Target, a DUF3127 domain-containing protein: MDLLLNMSYELTGTVKVIFDEQTFASGFNKREFVVTSEADKFPQDVKFECLKDKVDLVSKLNKGDKVKVSFDINGREWNEKYYVNLVAWRIEGAAAGGAADDEPPPYDPADEILDEEPPF

Starting binder, an antibody Fv: VH: QVQLVQSGAEVKKPGASVKVSCKASGYPFPKVLINWVRQATGQGLEWMGGMLPYVGYIGYAQKFQGRVTMTTNTAISTAYMELSSLRSEDTAVYYCVREPIPSADEEDVEYNAPWGQGTLVTVSS VL: QSVLTQPPSASGTPGQRVTISCSGSSSSIGSKAVSWYQQLPGTAPKLLIYSNNKRPSGVPDRFSGSKSGTSASLAIGGLQSEDEADYYCAAGDSSNSLGVVFGGGTRLTVL

Modelled complex:
């Protein structure tokens, strides 16, 4: 019930790149963006993606915005290679490390009922 | 060139189940959207469901909810669709469709959404 | 449930331009990307158009797609005898974020 609170990931930084929305033959859509992390010595350019209805979160962003991104880590093996995707589900304006103190659980990653299979 | 090869034709009795496989060959798609679509003889295309394995999303058409299960075995690049409680109106050709989901900063790769050759499932008493 | 409406048939002569219409709703074509599929007799469908107006590699530029409001159109210029096929439009539906809605299909005859 509360495992998501222990596995919640957040990154605060400045929006560097906002890519165009991608749409596909099936009607699936996503939108990617890059945030430069707030780090003293080695800022990192971190790419996130918003899927389906969460694409609207990216529409509110502008380059240079200071944000806090809440995300999941999705990892997968394919053909002896390992892939990682950072899937954002909440984006909020950051003021000295956060806009809200008491965050709700992550939004459900799908509106549909998922039939879970083991990953991969 | 990617090819999707589906399992062979099946003849089933009402009330049985069928499981259709769809194996990709050629070059791999590490991120794909997989759809299953059926077509009864002389009829149009009907979406049954789809999945986005790299994030664990699955969606079924309401008409098939409770009767359909879609799974993958990524180690052998194979997707499966199982339809239970078969009826005569389930007689159709069943297609798998795979659609690559490239990242926005990848070079333009040839985009296509290949279809399998189809699997005829005949349900008769 | 949303349905996309296509004329059941269309025809043209070699060299002509033919258009095939596809009508949907605000929850389908009005808000979601449109794709088009060609199905030659006895074969699986083949993607012709995705993202409203984009062609996959290998599809000639005489095939073009467009969308306006809740309607979409496939245009086939320089009609050839091998274009005789069934054509389906498809779109997502905002009521099901992975869902795909197909049109009923248009049978194109080349005279």
């Amino acid at each position: 019930m509360d495992l998501l609170l222990n596995m919640s990931y957040e990154l605060t930084g400045t929006v560097k790149v906002i890519f165009d929305e991608q749409t596909f033959a099936s009607g699936f859509n996503k939108r990617e963006f890059v945030v430069t992390s707030e780090a003293d010595k080695f800022p990192q350019d971190v790419k996130f993606e918003c899927l389906k209805d969460k694409v609207d979160l990216v529409s509110k962003l502008n380059k240079g915005d200071k944000v806090k991104v809440s995300f999941d880590i999705n990892g997968r093996e394919w053909n002896e290679k390992y892939y990682v995707n950072l899937v954002a589900w909440r984006i909020e304006g950051a003021a000295a490390g956060g806009a809200a103190d008491d965050e709700p659980p992550p939004y459900d990653p799908a509106d549909e009922i998922l039939d879970e299979e083991p990953p991969f | 060139q990617v090819q999707l090869v589906q399992s062979g034709a099946e003849v089933k009795k009402p009330g049985a189940s069928v499981k259709v496989s769809c194996k990709a060959s050629g070059y791999p798609f590490p991120k794909v959207l997989i759809n299953w679509v059926r077509q009864a003889t002389g009829q149009g295309l009907e979406w049954m469901g789809g999945m986005l394995p790299y994030v664990g999303y699955i969606g079924y058409a309401q008409k098939f909810q409770g009767r359909v299960t879609m799974t993958t075995n990524t180690a052998i690049s194979t997707a499966y669709m199982e339809l239970s409680s078969l009826r005569s109106e389930d007689t159709a050709v069943y297609y798998c469709v795979r659609e690559p989901i490239p990242s926005a900063d990848e070079e333009d790769v040839e985009y296509n959404a290949p279809w399998g050759q189809g699997t005829l499932v005949t349900v008769s008493s | 449930q949303s349905v996309l409406t296509q004329p059941p048939s269309a025809s043209g002569t070699p060299g002509q331009r033919v258009t095939i219409s596809c009508s949907g709703s605000s929850s389908s074509i009005g808000s979601k990307a449109v794709s088009w599929y060609q199905q030659l007799p006895g074969t699986a469908p083949k993607l012709l158009i995705y993202s409203n107006n984009k062609r996959p590699s290998g599809v000639p530029d005489r095939f073009s797609g467009s969308k306006s409001g809740t309607s979409a159109s496939l245009a086939i210029g320089g009609l050839q005898s091998e274009d005789e096929a069934d054509y389906y439009c498809a779109a997502g539906d905002s009521s099901n974020s992975l869902g795909v809605v197909f049109g009923g299909g248009t049978r194109l005859t080349v005279l």

The site is mostly strands, with a few loop residues. It includes the target's aromatic F19, F24, F28, W78 and Y83, its small A25 and S26, and a charged patch where K30 and K47 lie alongside E32 and E49. The starting antibody engages it mainly through its heavy-chain CDR loops.

Antibody residues carry HC or LC for the heavy or light chain and are numbered sequentially along each, while unprefixed residues belong to the target. Every structure here is modeled, and every verdict on binding is a prediction drawn from the modeled interface rather than a measurement. Each trial builds on the best design so far, the incumbent.

The first trial is HC I101V. When it is applied, the predicted hold on the target is about unchanged. This CDR-H3 isoleucine rests against F24, F28 and K30, and valine reaches the same residues despite being a carbon shorter. A slightly smaller branched side chain seems to serve equally well, and the starting design remains the incumbent.

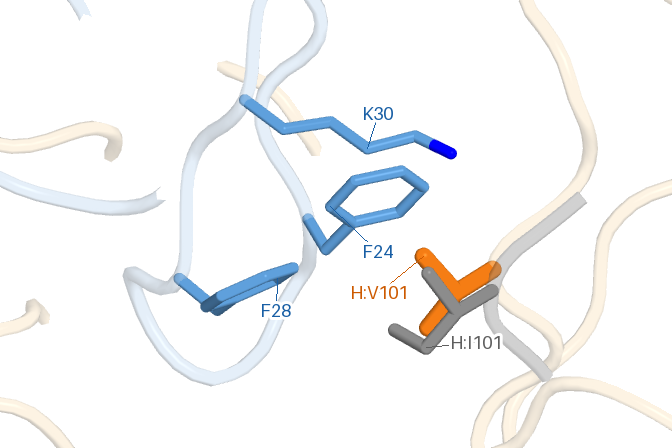
HC I101V beside F24, F28 and K30, with the old side chain in gray, the new one in orange and target residues in blue. Dashes in these pictures mark polar contacts in a single prediction; a bond that most other predictions lack is treated as absent in the text.

Following HC P100I/S103D, both in CDR-H3, the complex is predicted to be more stable. HC 100 only grazes F24 as either proline or isoleucine. HC S103 merely brushes the charged patch, whereas aspartate forms salt bridges with K30 and K47, and HC L33 gains contact with F28. The lysine pairing plausibly outweighs repulsion from nearby E32 and E49, although neither swap is tested alone. Both enter the new incumbent.

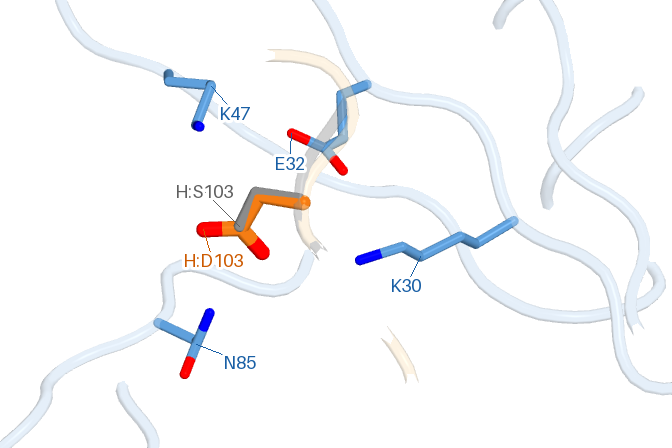
HC S103D among the target's K30, E32, K47 and N85.

Against the target, the HC P30F form is predicted to perform on a par with the incumbent. In CDR-H1, HC P30 lies against Y83 and hydrogen-bonds to R76 through its backbone. Phenylalanine spreads over R76, W78 and Y83, but that hydrogen bond disappears, as does the salt bridge from HC K31 to E49. The extra packing may simply offset the lost polar contacts. Proline stays.

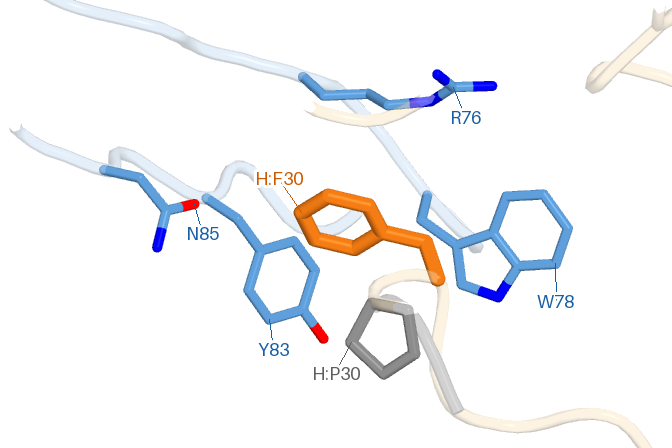
HC P30F near R76, W78 and Y83, with the old binder laid onto the new pose.

In the modeled complex, HC P30L/K31D is an affinity-reducing change. Leucine touches R76 but gives up proline's hydrogen bond and its contact with Y83. Reversing the charge at HC 31 removes a like-charge encounter with K30 and trades the E49 salt bridge for one with R76. Elsewhere, HC L33 loses its packing with S26, and HC E99 with F24 and A25. The new charge pair apparently cannot cover the combined losses, and the swaps are dropped.

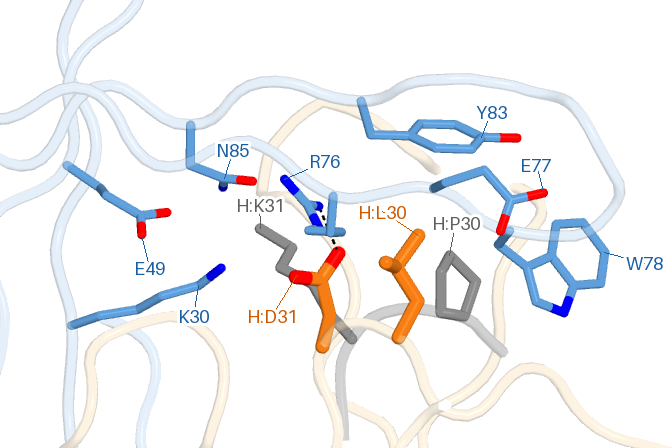
HC P30L/K31D with K30, E49, R76, W78 and Y83.

For HC Y57F, the predicted affinity holds steady. Both rings at this CDR-H2 position lie against L51 and K52, which suggests that the tyrosine hydroxyl contributes little. The incumbent stands.

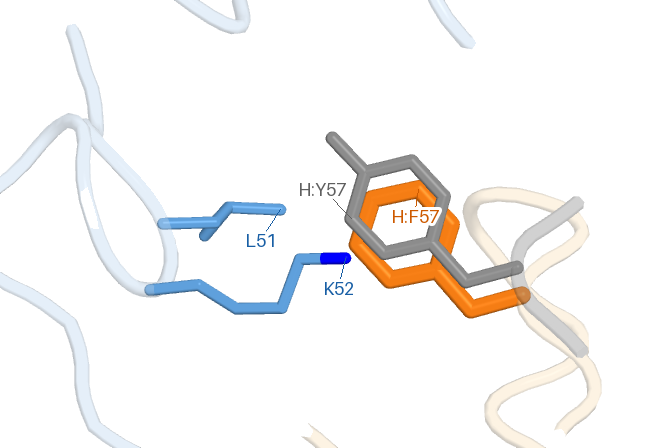
HC Y57F next to L51 and K52.

When HC V32Q/E99Y is applied, binding is expected to weaken sharply. The model finds no reliable placement for this variant, so its contacts cannot be read. In the incumbent, HC V32 in CDR-H1 has no consistent contact with the target. HC E99 in CDR-H3, however, hydrogen-bonds to the backbone of A25 and S26 and to the S26 side chain. A bulky tyrosine would struggle to reproduce that network, though glutamine could also disturb its own loop. Neither is kept.

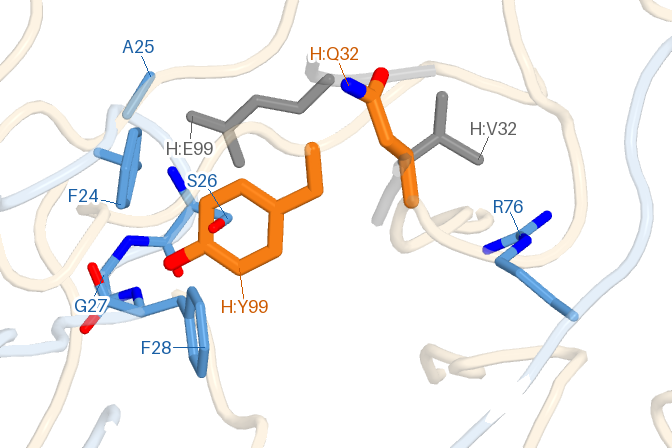
HC V32Q/E99Y laid onto the earlier design's pose, near F24, A25, S26 and F28.

Following HC Y54F with LC Y50W, the modeled complex is less stable. HC Y54 in CDR-H2 hydrogen-bonds to E49 and leans on E49 and N85, while phenylalanine, lacking the hydroxyl, only skims E49 and N74. In the framework, LC Y50 sits against A25, but the larger tryptophan hardly meets T23 or A25. LC S35 and LC L47 also let go of A25, and LC S97 loses its hydrogen bond to K52. A new backbone hydrogen bond from HC F29 to W78 seems too little in return. Either swap could be responsible, and both tyrosines stay.

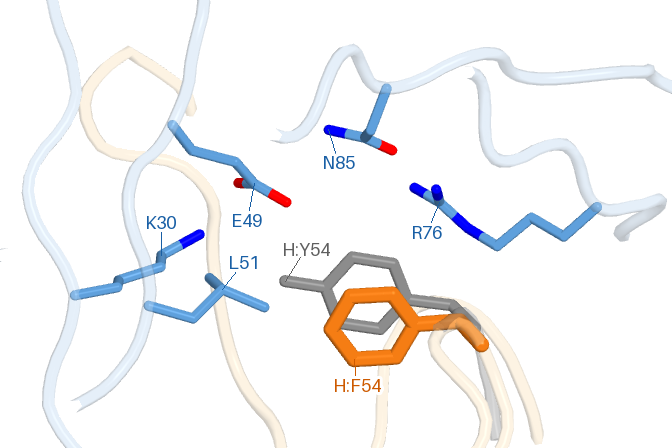
HC Y54F with E49, L51, R76 and N85.

The HC D105E form is expected to bind about as well as the incumbent. Either acid at this CDR-H3 position contacts F19 and pairs with K47. Glutamate avoids the close approach to E32, but LC S97 loses touch with K52. Charge appears to matter more than length here, and aspartate is retained.

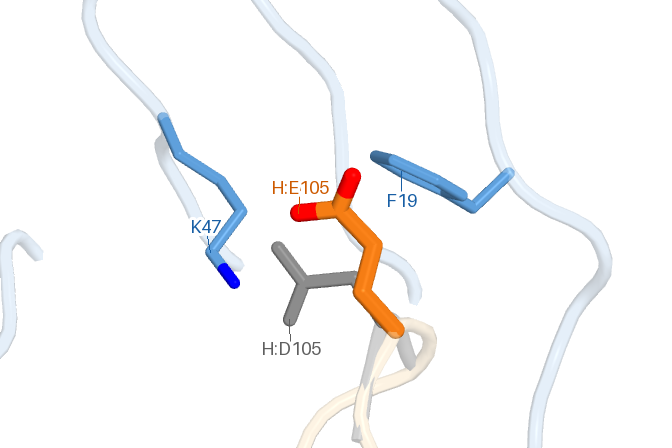
HC D105E beside F19 and K47.

HC I101Y with LC V100S is predicted to be a strongly affinity-reducing change. Tyrosine keeps F24 and K30 but loses F28. In CDR-L3, serine exchanges valine's packing on S26 for a hydrogen bond to the A25 backbone, and the LC S97 bond to K52 goes as well. Since valine is tolerated at HC 101, that spot may suit compact aliphatic groups better than a large ring, but the light-chain swap could share the blame. Both are discarded.

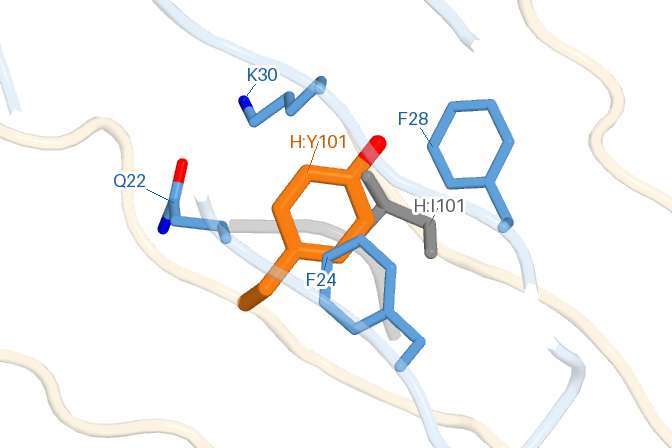
HC I101Y against Q22, F24, F28 and K30.

For HC Y57E, the computed affinity improves. The ring's contacts with L51 and K52 give way to a salt bridge with K52, while LC S97 loses its hydrogen bond to that lysine. Tyrosine and phenylalanine perform alike here, so a complementary charge seems to offer more than either ring does. This single swap joins the incumbent.

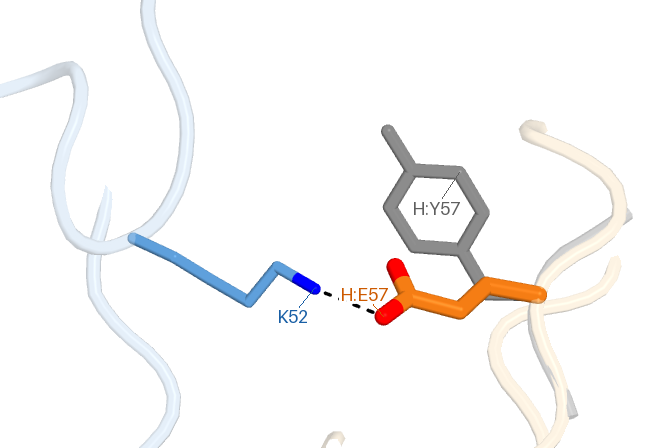
HC Y57E and K52, with the old binder laid onto the new pose.

When LC A33P is applied, the model says binding should weaken. This CDR-L1 residue keeps its contact with T23 and adds G27, and LC S51 gains a hydrogen bond to the T23 backbone. These contacts do not explain the decline, though proline may strain the loop. Alanine stays.

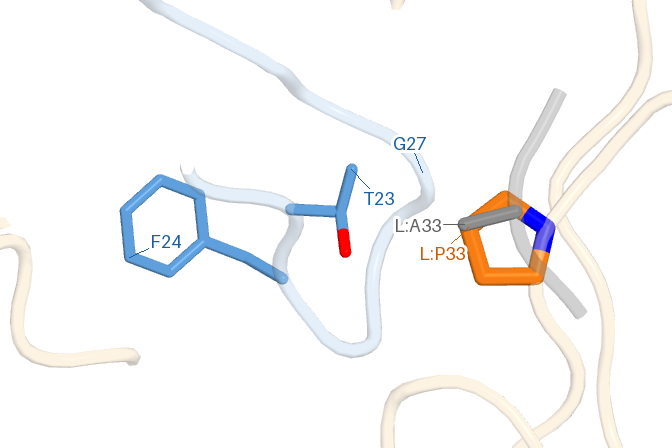
LC A33P near T23, F24 and G27.

Following HC P28T with LC I29L, the complex is computed to be more stable. In CDR-H1, a proline that only grazes W78 in the incumbent becomes a threonine that hydrogen-bonds to it. LC 29, in CDR-L1, has no lasting target contact before or after. Other contacts shift too: HC E99 moves its packing from F24 and A25 to S26, HC P102 and HC Y111 pick up F24 and A25 respectively, and LC S51 loses a hydrogen bond to T23. The bond to W78 is the most direct explanation, but an indirect effect of leucine cannot be excluded. Both swaps are carried forward.

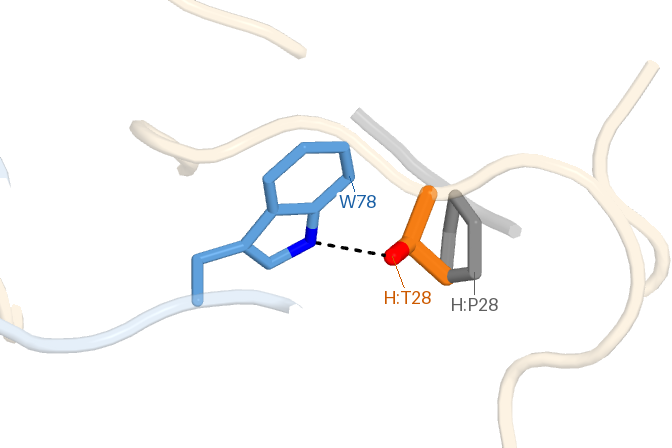
HC P28T beside W78.

Against the target, the HC L33R/E99R form is predicted to perform far worse than the incumbent. It has no trustworthy modeled pose. The swaps remove a CDR-H1 leucine nestled against S26 and F28, along with the glutamate that holds A25 and S26. Long, positive arginines seem poorly suited to replace nonpolar packing and a hydrogen-bond acceptor. This resembles the result with tyrosine at HC 99, although each trial includes another swap. The incumbent is unchanged.

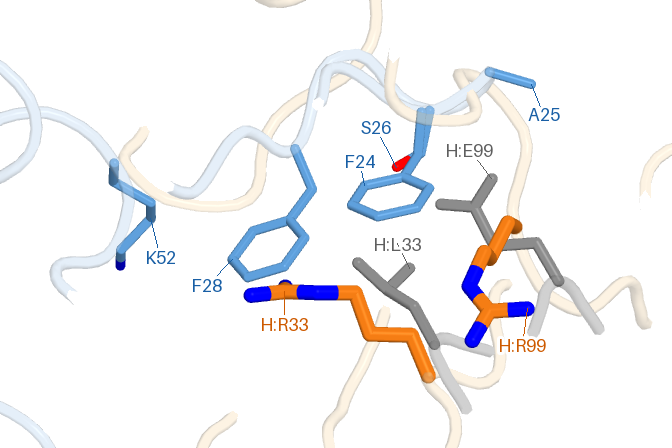
HC L33R/E99R laid onto the earlier design's pose, near F24, A25, S26 and F28.

In the model, HC T28Y is an affinity-reducing change. Tyrosine lies against W78 but loses threonine's hydrogen bond. HC E99 regains its packing with F24 and A25, while HC Y111 loses its packing with A25. This lone swap supports the inference that a small hydrogen-bonding side chain suits the position better than added bulk. Threonine stays.

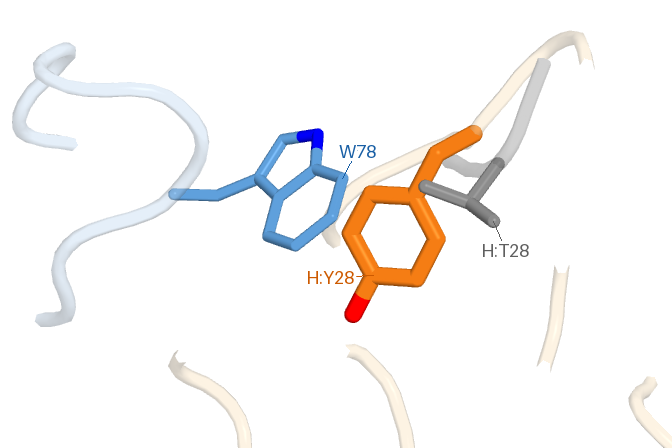
HC T28Y against W78.

The best design overall carries HC P28T/Y57E/P100I/S103D and LC I29L. It is predicted to bind far better than the starting antibody, with a confidently modeled interface.

Final sequence: VH: QVQLVQSGAEVKKPGASVKVSCKASGYTFPKVLINWVRQATGQGLEWMGGMLPYVGEIGYAQKFQGRVTMTTNTAISTAYMELSSLRSEDTAVYYCVREIIPDADEEDVEYNAPWGQGTLVTVSS VL: QSVLTQPPSASGTPGQRVTISCSGSSSSLGSKAVSWYQQLPGTAPKLLIYSNNKRPSGVPDRFSGSKSGTSASLAIGGLQSEDEADYYCAAGDSSNSLGVVFGGGTRLTVL

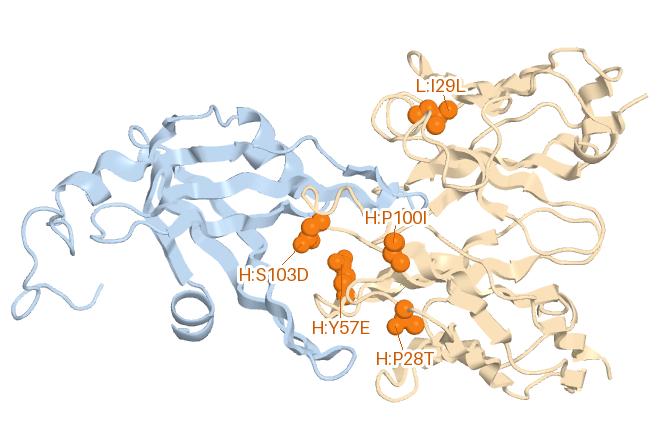
The whole final complex, with the target in pale blue, the binder in pale orange and side chains that differ from the start as orange spheres.

For this target, the predictions favor acids facing its lysines: HC E57 at K52, HC D103 at K30 and K47, and either acid at HC 105 beside K47. They also favor well-placed hydrogen bonds, from HC T28 to W78, HC Y54 to E49, and HC E99 to A25 and S26. Around F24, F28 and S26, the preferred designs keep aliphatic side chains, namely HC L33, isoleucine or valine at HC 101, and LC V100, with LC Y50 resting on A25.

The modeled results argue against tyrosine at HC 28 and proline at LC 33. Paired swaps, where blame is less certain, also warn against replacing HC E99, putting arginine at HC 33, reversing the charge of HC K31, stripping the hydroxyl from HC Y54, or placing larger rings at HC 101 and LC 50.